# Nanobody mutations against a winged helix-turn-helix protein

The target was a winged helix-turn-helix domain-containing protein from Eubacteriales.

Target sequence: MDKLDYAILNVLQENQCFRKIQAITRNDIMNVLEIKKVTLHRRVNQLVLSGYIAKGLHEGREHTYYITDIGLKLLEEELG

Starting nanobody, numbered sequentially rather than by an antibody scheme: QVQLQESGGGLVQAGGSLRLSCAASGNSSSIKSAGWYRQAPGKEREFVAGIRSHFTSYADSVKGRFTISRDNAKNTVYLQMNSLKPEDTAVYYCAANFDSDFDIYWGQGTQVTVSS

The predicted pose of the binder on its target:
Amino acid sequence: MDKLDYAILNVLQENQCFRKIQAITRNDIMNVLEIKKVTLHRRVNQLVLSGYIAKGLHEGREHTYYITDIGLKLLEEELG
Amino acid sequence: QVQLQESGGGLVQAGGSLRLSCAASGNSSSIKSAGWYRQAPGKEREFVAGIRSHFTSYADSVKGRFTISRDNAKNTVYLQMNSLKPEDTAVYYCAANFDSDFDIYWGQGTQVTVSS
């Protein structure tokens, strides 16, 4: 886990993206973080594979993402 | 075309062990990140374990009983399942992304059945 991974998790927590219906798109995350689209795509998929975030309901053709309980616990442990 | 192939599923008594394997084949590059998911009848697919570089993550329900690992030389990911419970009965799916393609690829699943 690096600073960008935690920044993505923090965006989802701060925007209260905790459930499928609260999930936001990669474009929404990208606009907050001011990072390149290719970089965000890569990191989001890695976070999904680790179980820290999950895919929510589609917004049109776009995937959306929310932070899971595992991801929230990881953020809490970072305080240690 | 990248393909993931799960193996190692089967029928086992409660308290027993199984080792699942997930091998990447075709013209695939090295596995970058991988995970195991499972789906029991009538339930949504749930995360089991993930591995990324040297970091691993586990669902609370399997922590301490299941271990994810990988063998980079074989481009293969493993799930060692110990102290199996009937609640672990599900189809287990491997998922991964690769150095050359950051989309998530899924295997076809392998059945694990744990009897009382």
């Amino acid at each position: 886990m690096d600073k960008l991974d935690y920044a993505i998790l923090n965006v989802l927590q701060e925007n209260q993206c905790f459930r499928k219906i609260q999930a936001i798109t990669r474009n929404d995350i990208m606009n907050v973080l001011e990072i390149k689209k290719v970089t965000l795509h890569r990191r989001v998929n890695q976070l999904v594979l680790s179980g820290y975030i999950a895919k929510g309901l589609h917004e049109g053709r776009e995937h959306t993402y929310y932070i899971t309980d595992i991801g929230l616990k990881l953020l809490e442990e970072e305080l240690g | 075309q990248v393909q993931l192939q799960e193996s190692g599923g089967g029928l086992v008594q409660a308290g027993g062990s199984l080792r699942l394997s997930c091998a990447a084949s075709g013209n695939s590059s090295s596995i970058k990140s991988a995970g195991w998911y499972r789906q029991a009848p009538g339930k949504e697919r749930e995360f089991v374990a993930g591995i990324r570089s040297h970091f691993t993550s586990y669902a609370d329900s399997v922590k301490g009983r299941f271990t994810i690992s990988r063998d980079n030389a074989k481009n293969t990911v493993y799930l060692q399942m110990n102290s199996l419970k009937p609640e672990d009965t599900a189809v287990y799916y491997c998922a991964a992304n690769f150095d050359s393609d950051f989309d998530i690829y899924w295997g076809q699943g392998t059945q694990v059945t744990v009897s009382s």

All structures and effects on binding were computed, not measured, and reflect a structure prediction model's assessment of the interface.

## CDR2 and the target's N-terminus

The first variant, F to K at position 55, was predicted to improve binding and became the incumbent. In CDR2, F55 had only grazed target M1, whereas K55 packed against it. The long, flexible lysine may have reached the end of the target chain more easily than a rigid ring.

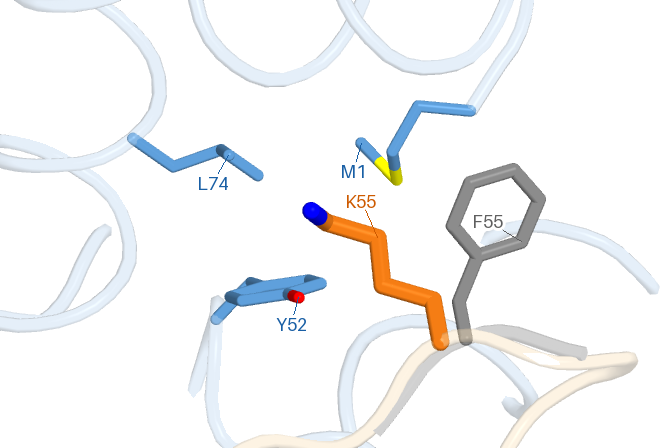
F to K at position 55 is shown with target M1, Y52 and L74, with the old side chain gray, the new one orange and target residues blue. In every panel, a dashed line is a polar contact in that particular model; only those that persist from model to model count as bonds in the text.

R to K at position 52 left predicted binding about the same and was not kept. Lysine preserved arginine's salt bridge to target D5 and hydrogen bond to target Q46, suggesting that either cation could serve. New packing on target M1 and, through binder K55, on target L74 came as binder S33 and N97 lost contact with target L49.

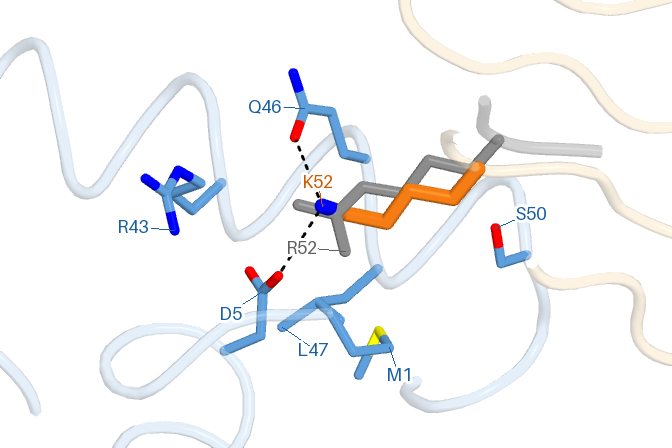
R to K at position 52 is shown with target residues including M1, D5, R43 and Q46.

## The CDR loops around target R42 and Q46

With K to D at position 32, the nanobody was more likely to bind, by the model, and the mutation was retained. This CDR1 lysine had made little contact with target Q46, while aspartate hydrogen-bonded to it and formed a salt bridge with target R42. Placing an opposite charge beside that arginine probably explained the gain. Elsewhere, binder D103 gained a hydrogen bond to target H41, and binder F102 lost its packing on target V38.

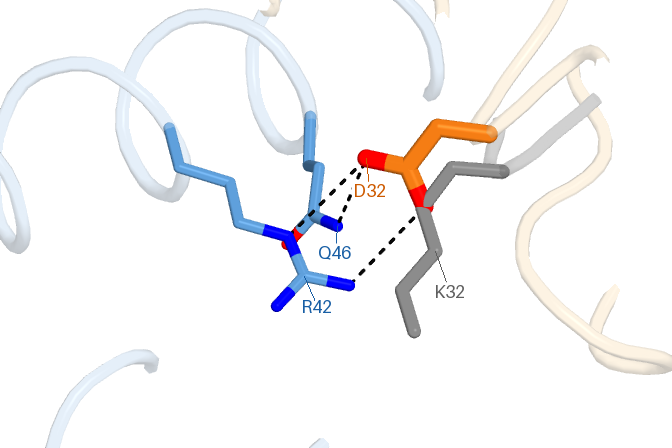
K to D at position 32 is shown with target R42 and Q46.

The next variant combined S to T at position 33, Y to F at position 58 and N to L at position 97. It was expected to be a stronger binder, and all three mutations were carried forward. T33 kept serine's contacts with target Q46 and L49, and position 58 remained at the fringe of target I70. In CDR3, position 97 switched from target L49 to R42 and Q46, while binder F98 and D101 gained backbone hydrogen bonds to target R42. Leucine can pack along the aliphatic stems of such polar residues, but no single mutation could be credited.

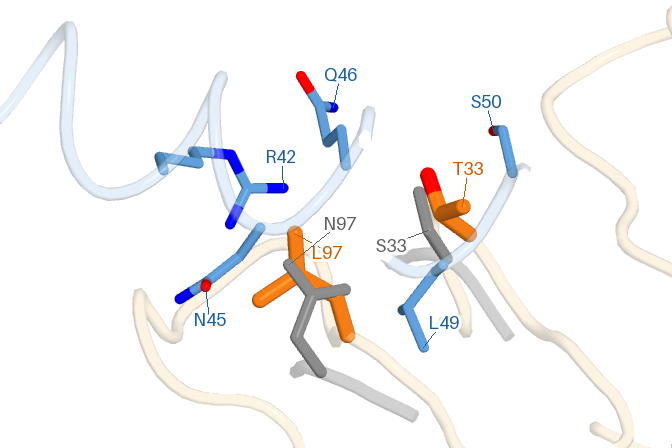
N to L at position 97 and S to T at position 33 are shown with target R42, N45, Q46, L49 and S50.

F to L at position 102 was also predicted to improve binding and joined the incumbent. Leucine kept the packing on target V38 and R42 and the backbone hydrogen bond to target N45, and added packing on target H41. The smaller side chain may have fitted this helix more closely.

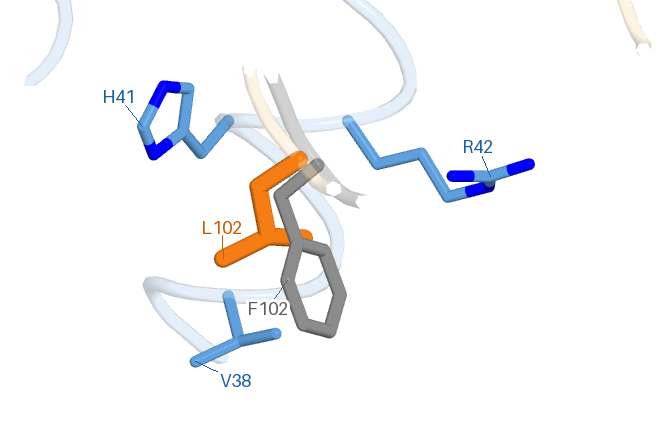
F to L at position 102 is shown with target V38, H41 and R42.

R to F at position 52 was predicted to impair binding and was discarded. The ring lay against target M1 and Q46 but could supply neither the salt bridge to D5 nor the hydrogen bond to Q46. In this background, those losses apparently outweighed the removal of a positive charge near target R43.

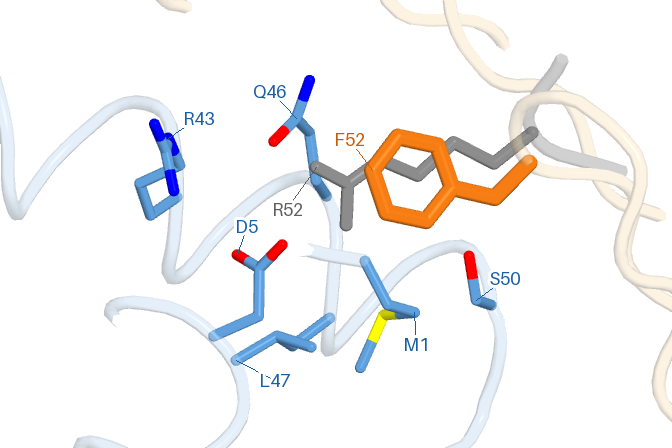
R to F at position 52 is shown with target residues including M1, D5, R43 and Q46.

T to V at position 33 gave an expected weaker binder, so threonine stayed. In the incumbent, T33 rested on target L49; valine contacted both L49 and Q46, and binder L97 gained packing on target N45. These added contacts did not explain the decline.

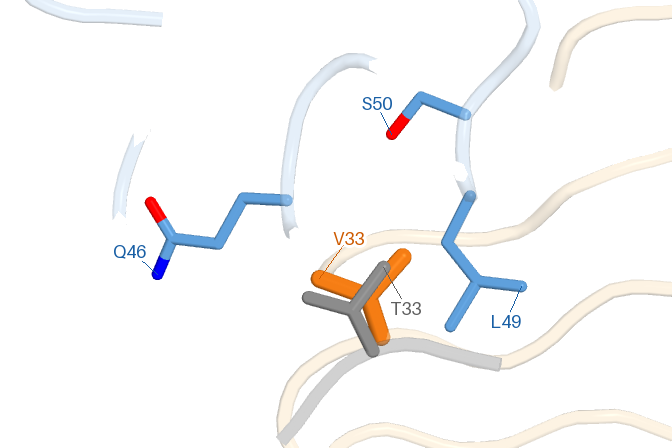
T to V at position 33 is shown with target Q46, L49 and S50.

S to G at position 100 made little difference to predicted binding and was not adopted. The CDR3 serine had no consistent target contact, and glycine only brushed target R42. Binder R52 lost its hydrogen bond to target Q46 without evident cost.

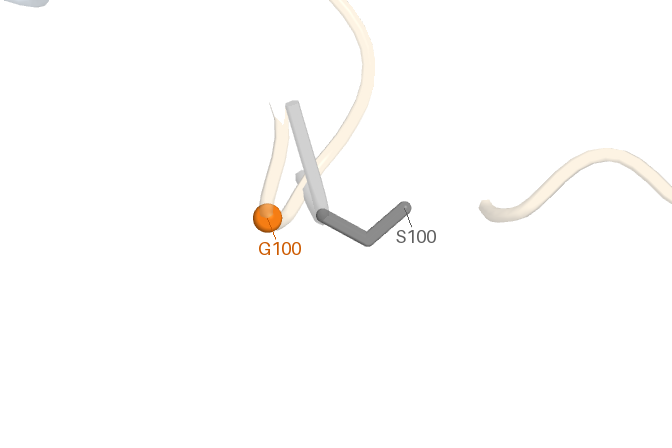
S to G at position 100 is shown, with no target residue close enough to draw.

Together, R to F at position 52, S to G at position 53 and D to Y at position 99 left predicted binding essentially unchanged, and the incumbent stood. F52 exchanged arginine's polar bonds for packing on target M1, D5, Q46 and S50, while position 53 still made no lasting contact. Y99 gained a backbone hydrogen bond to target R42, binder T33 a hydrogen bond to target Q46, and binder K55 packing on target L74. The accompanying mutations seemed to offset the cost of F52 alone, perhaps because glycine let the loop adjust.

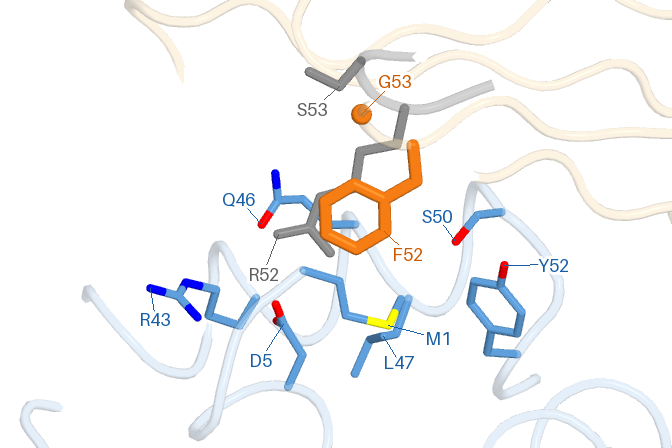
R to F at position 52 and S to G at position 53 are shown with target residues including M1, D5, Q46 and S50.

After L to R at position 97, the nanobody was far less likely to bind, by the model, and leucine was retained. L97 had packed against target R42 and Q46, but the variant could not be placed reliably, leaving its contacts unknown. A bulky cation beside target R42 was a plausible cause.

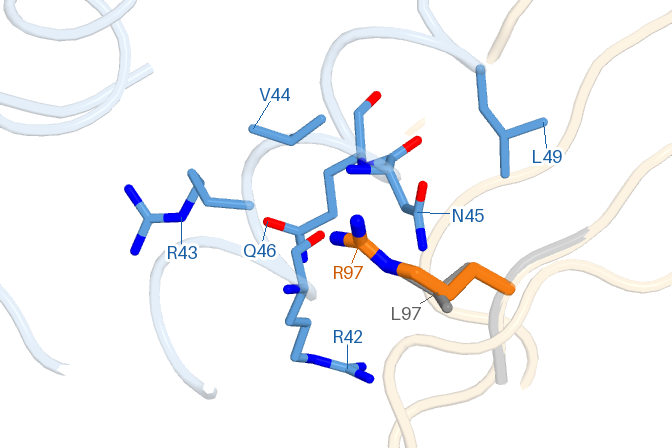
L to R at position 97 is laid onto the incumbent's pose, with target residues including R42, R43 and Q46.

On its own, D to Y at position 99 had no appreciable predicted effect and was set aside. A marginal contact with target R42 became a backbone hydrogen bond, while binder L97 traded packing on target R42 for N45. These changes may have cancelled out.

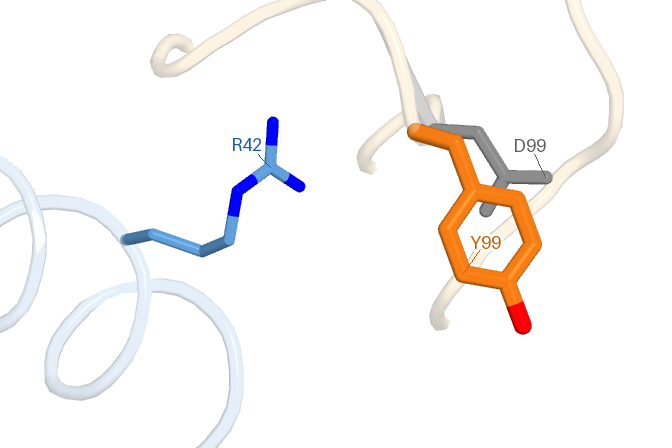
D to Y at position 99 is shown with target R42.

D to L at position 103 left the nanobody about as likely to bind, by the model, and was not kept. Aspartate's hydrogen bond to target H41 gave way to a glancing contact with target N45, suggesting that this bond was dispensable.

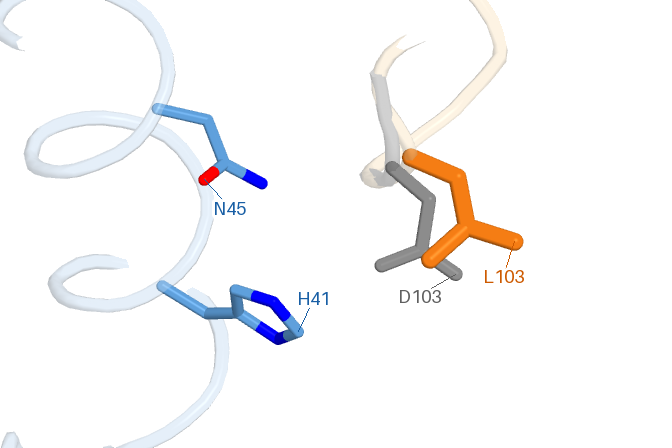
D to L at position 103 is shown with target H41 and N45.

## CDR2 beside target S50 and Y52

S to H at position 57 was predicted to impair binding severely and was dropped. Serine had hydrogen-bonded to the backbone of target S50 and packed against target Y52. Histidine kept that packing, hydrogen-bonded to Y52 and reached target I70, but the backbone bond disappeared, as did binder K55's contact with target M1. The ring may have been too large for a closely fitting site.

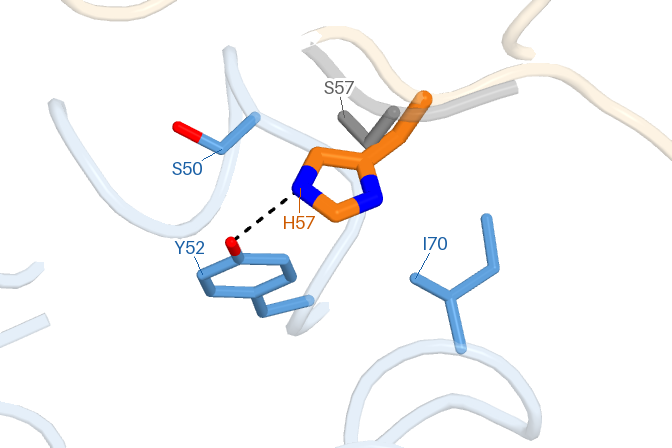
S to H at position 57 is shown with target S50, Y52 and I70.

## CDR3 along the target helix

L to D at position 97 was expected to yield a much weaker binder and was rejected. Aspartate contacted target L49 instead of R42 and Q46, and binder D103 lost its hydrogen bond to target H41. Since both charges fared badly here, the cost of burying a charged group seemed a better explanation than repulsion alone.

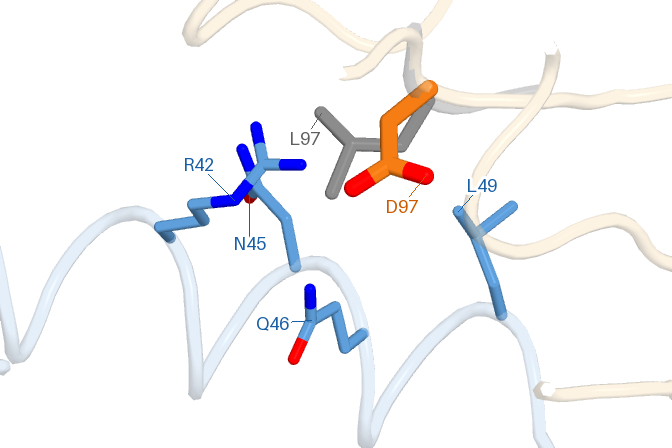
L to D at position 97 is shown with target R42, N45, Q46 and L49.

Predicted binding held steady with D to Q at position 101, and the incumbent remained. The backbone hydrogen bond to target R42 survived, as suited an interaction needing no particular side chain. Binder R52 lost its hydrogen bond to target Q46, and binder L102 its packing on target R42, with no clear penalty.

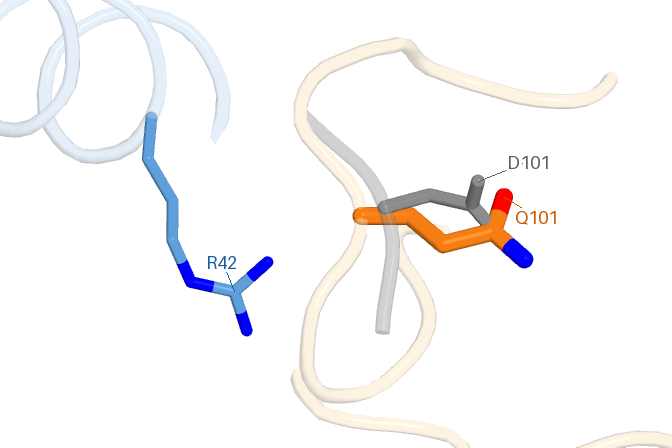
D to Q at position 101 is shown with target R42.

L to I at position 97 was predicted to impair binding and was not retained. Isoleucine packed against target N45, Q46 and L49 but lacked leucine's contact with R42. Because the two residues differ in branching, shape appeared to matter as well as hydrophobicity.

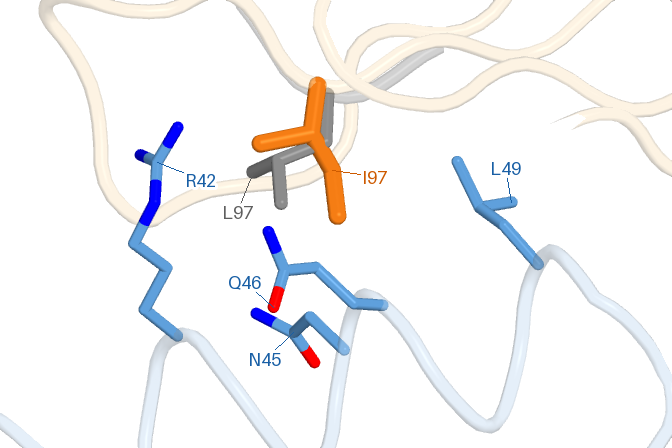
L to I at position 97 is shown with target R42, N45, Q46 and L49.

## The whole interface

The best design carried K55, D32, T33, F58, L97 and L102. Its interface was modelled with confidence, and it was expected to be a far stronger binder than the starting nanobody.

Final sequence: QVQLQESGGGLVQAGGSLRLSCAASGNSSSIDTAGWYRQAPGKEREFVAGIRSHKTSFADSVKGRFTISRDNAKNTVYLQMNSLKPEDTAVYYCAALFDSDLDIYWGQGTQVTVSS

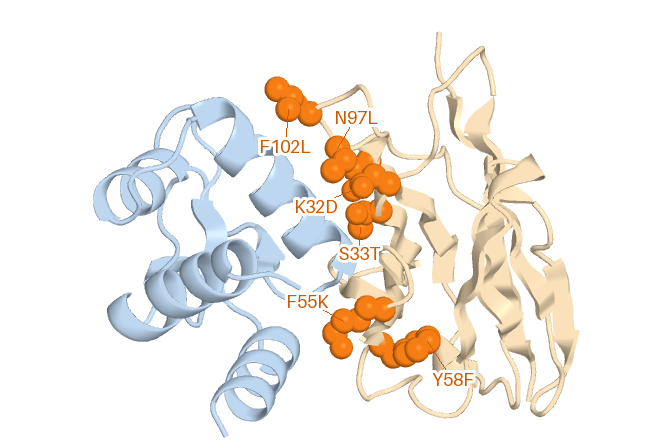
The final complex is shown with the target pale blue, the binder pale orange and side chains that differ from the start as orange spheres.

The predictions favored a binder that covered the target helix from V38 to S50. This meant an acidic residue at binder position 32 facing target R42, leucines at 97 and 102, and threonine over valine at 33. In CDR2, they favored lysine at 55 against target M1, a cation at 52 for target D5, and a small hydrogen-bonding serine at 57. Binder Y37, F47 and I104 also contacted the target, and binder E44 and D60 formed salt bridges with target K20 and K73, respectively, although none of these was varied.

Binder positions 99, 100, 101 and 103 tolerated the substitutions tried. The predictions argued against phenylalanine at 52 on its own, against isoleucine at 97, and most strongly against histidine at 57 or a charge of either sign at 97.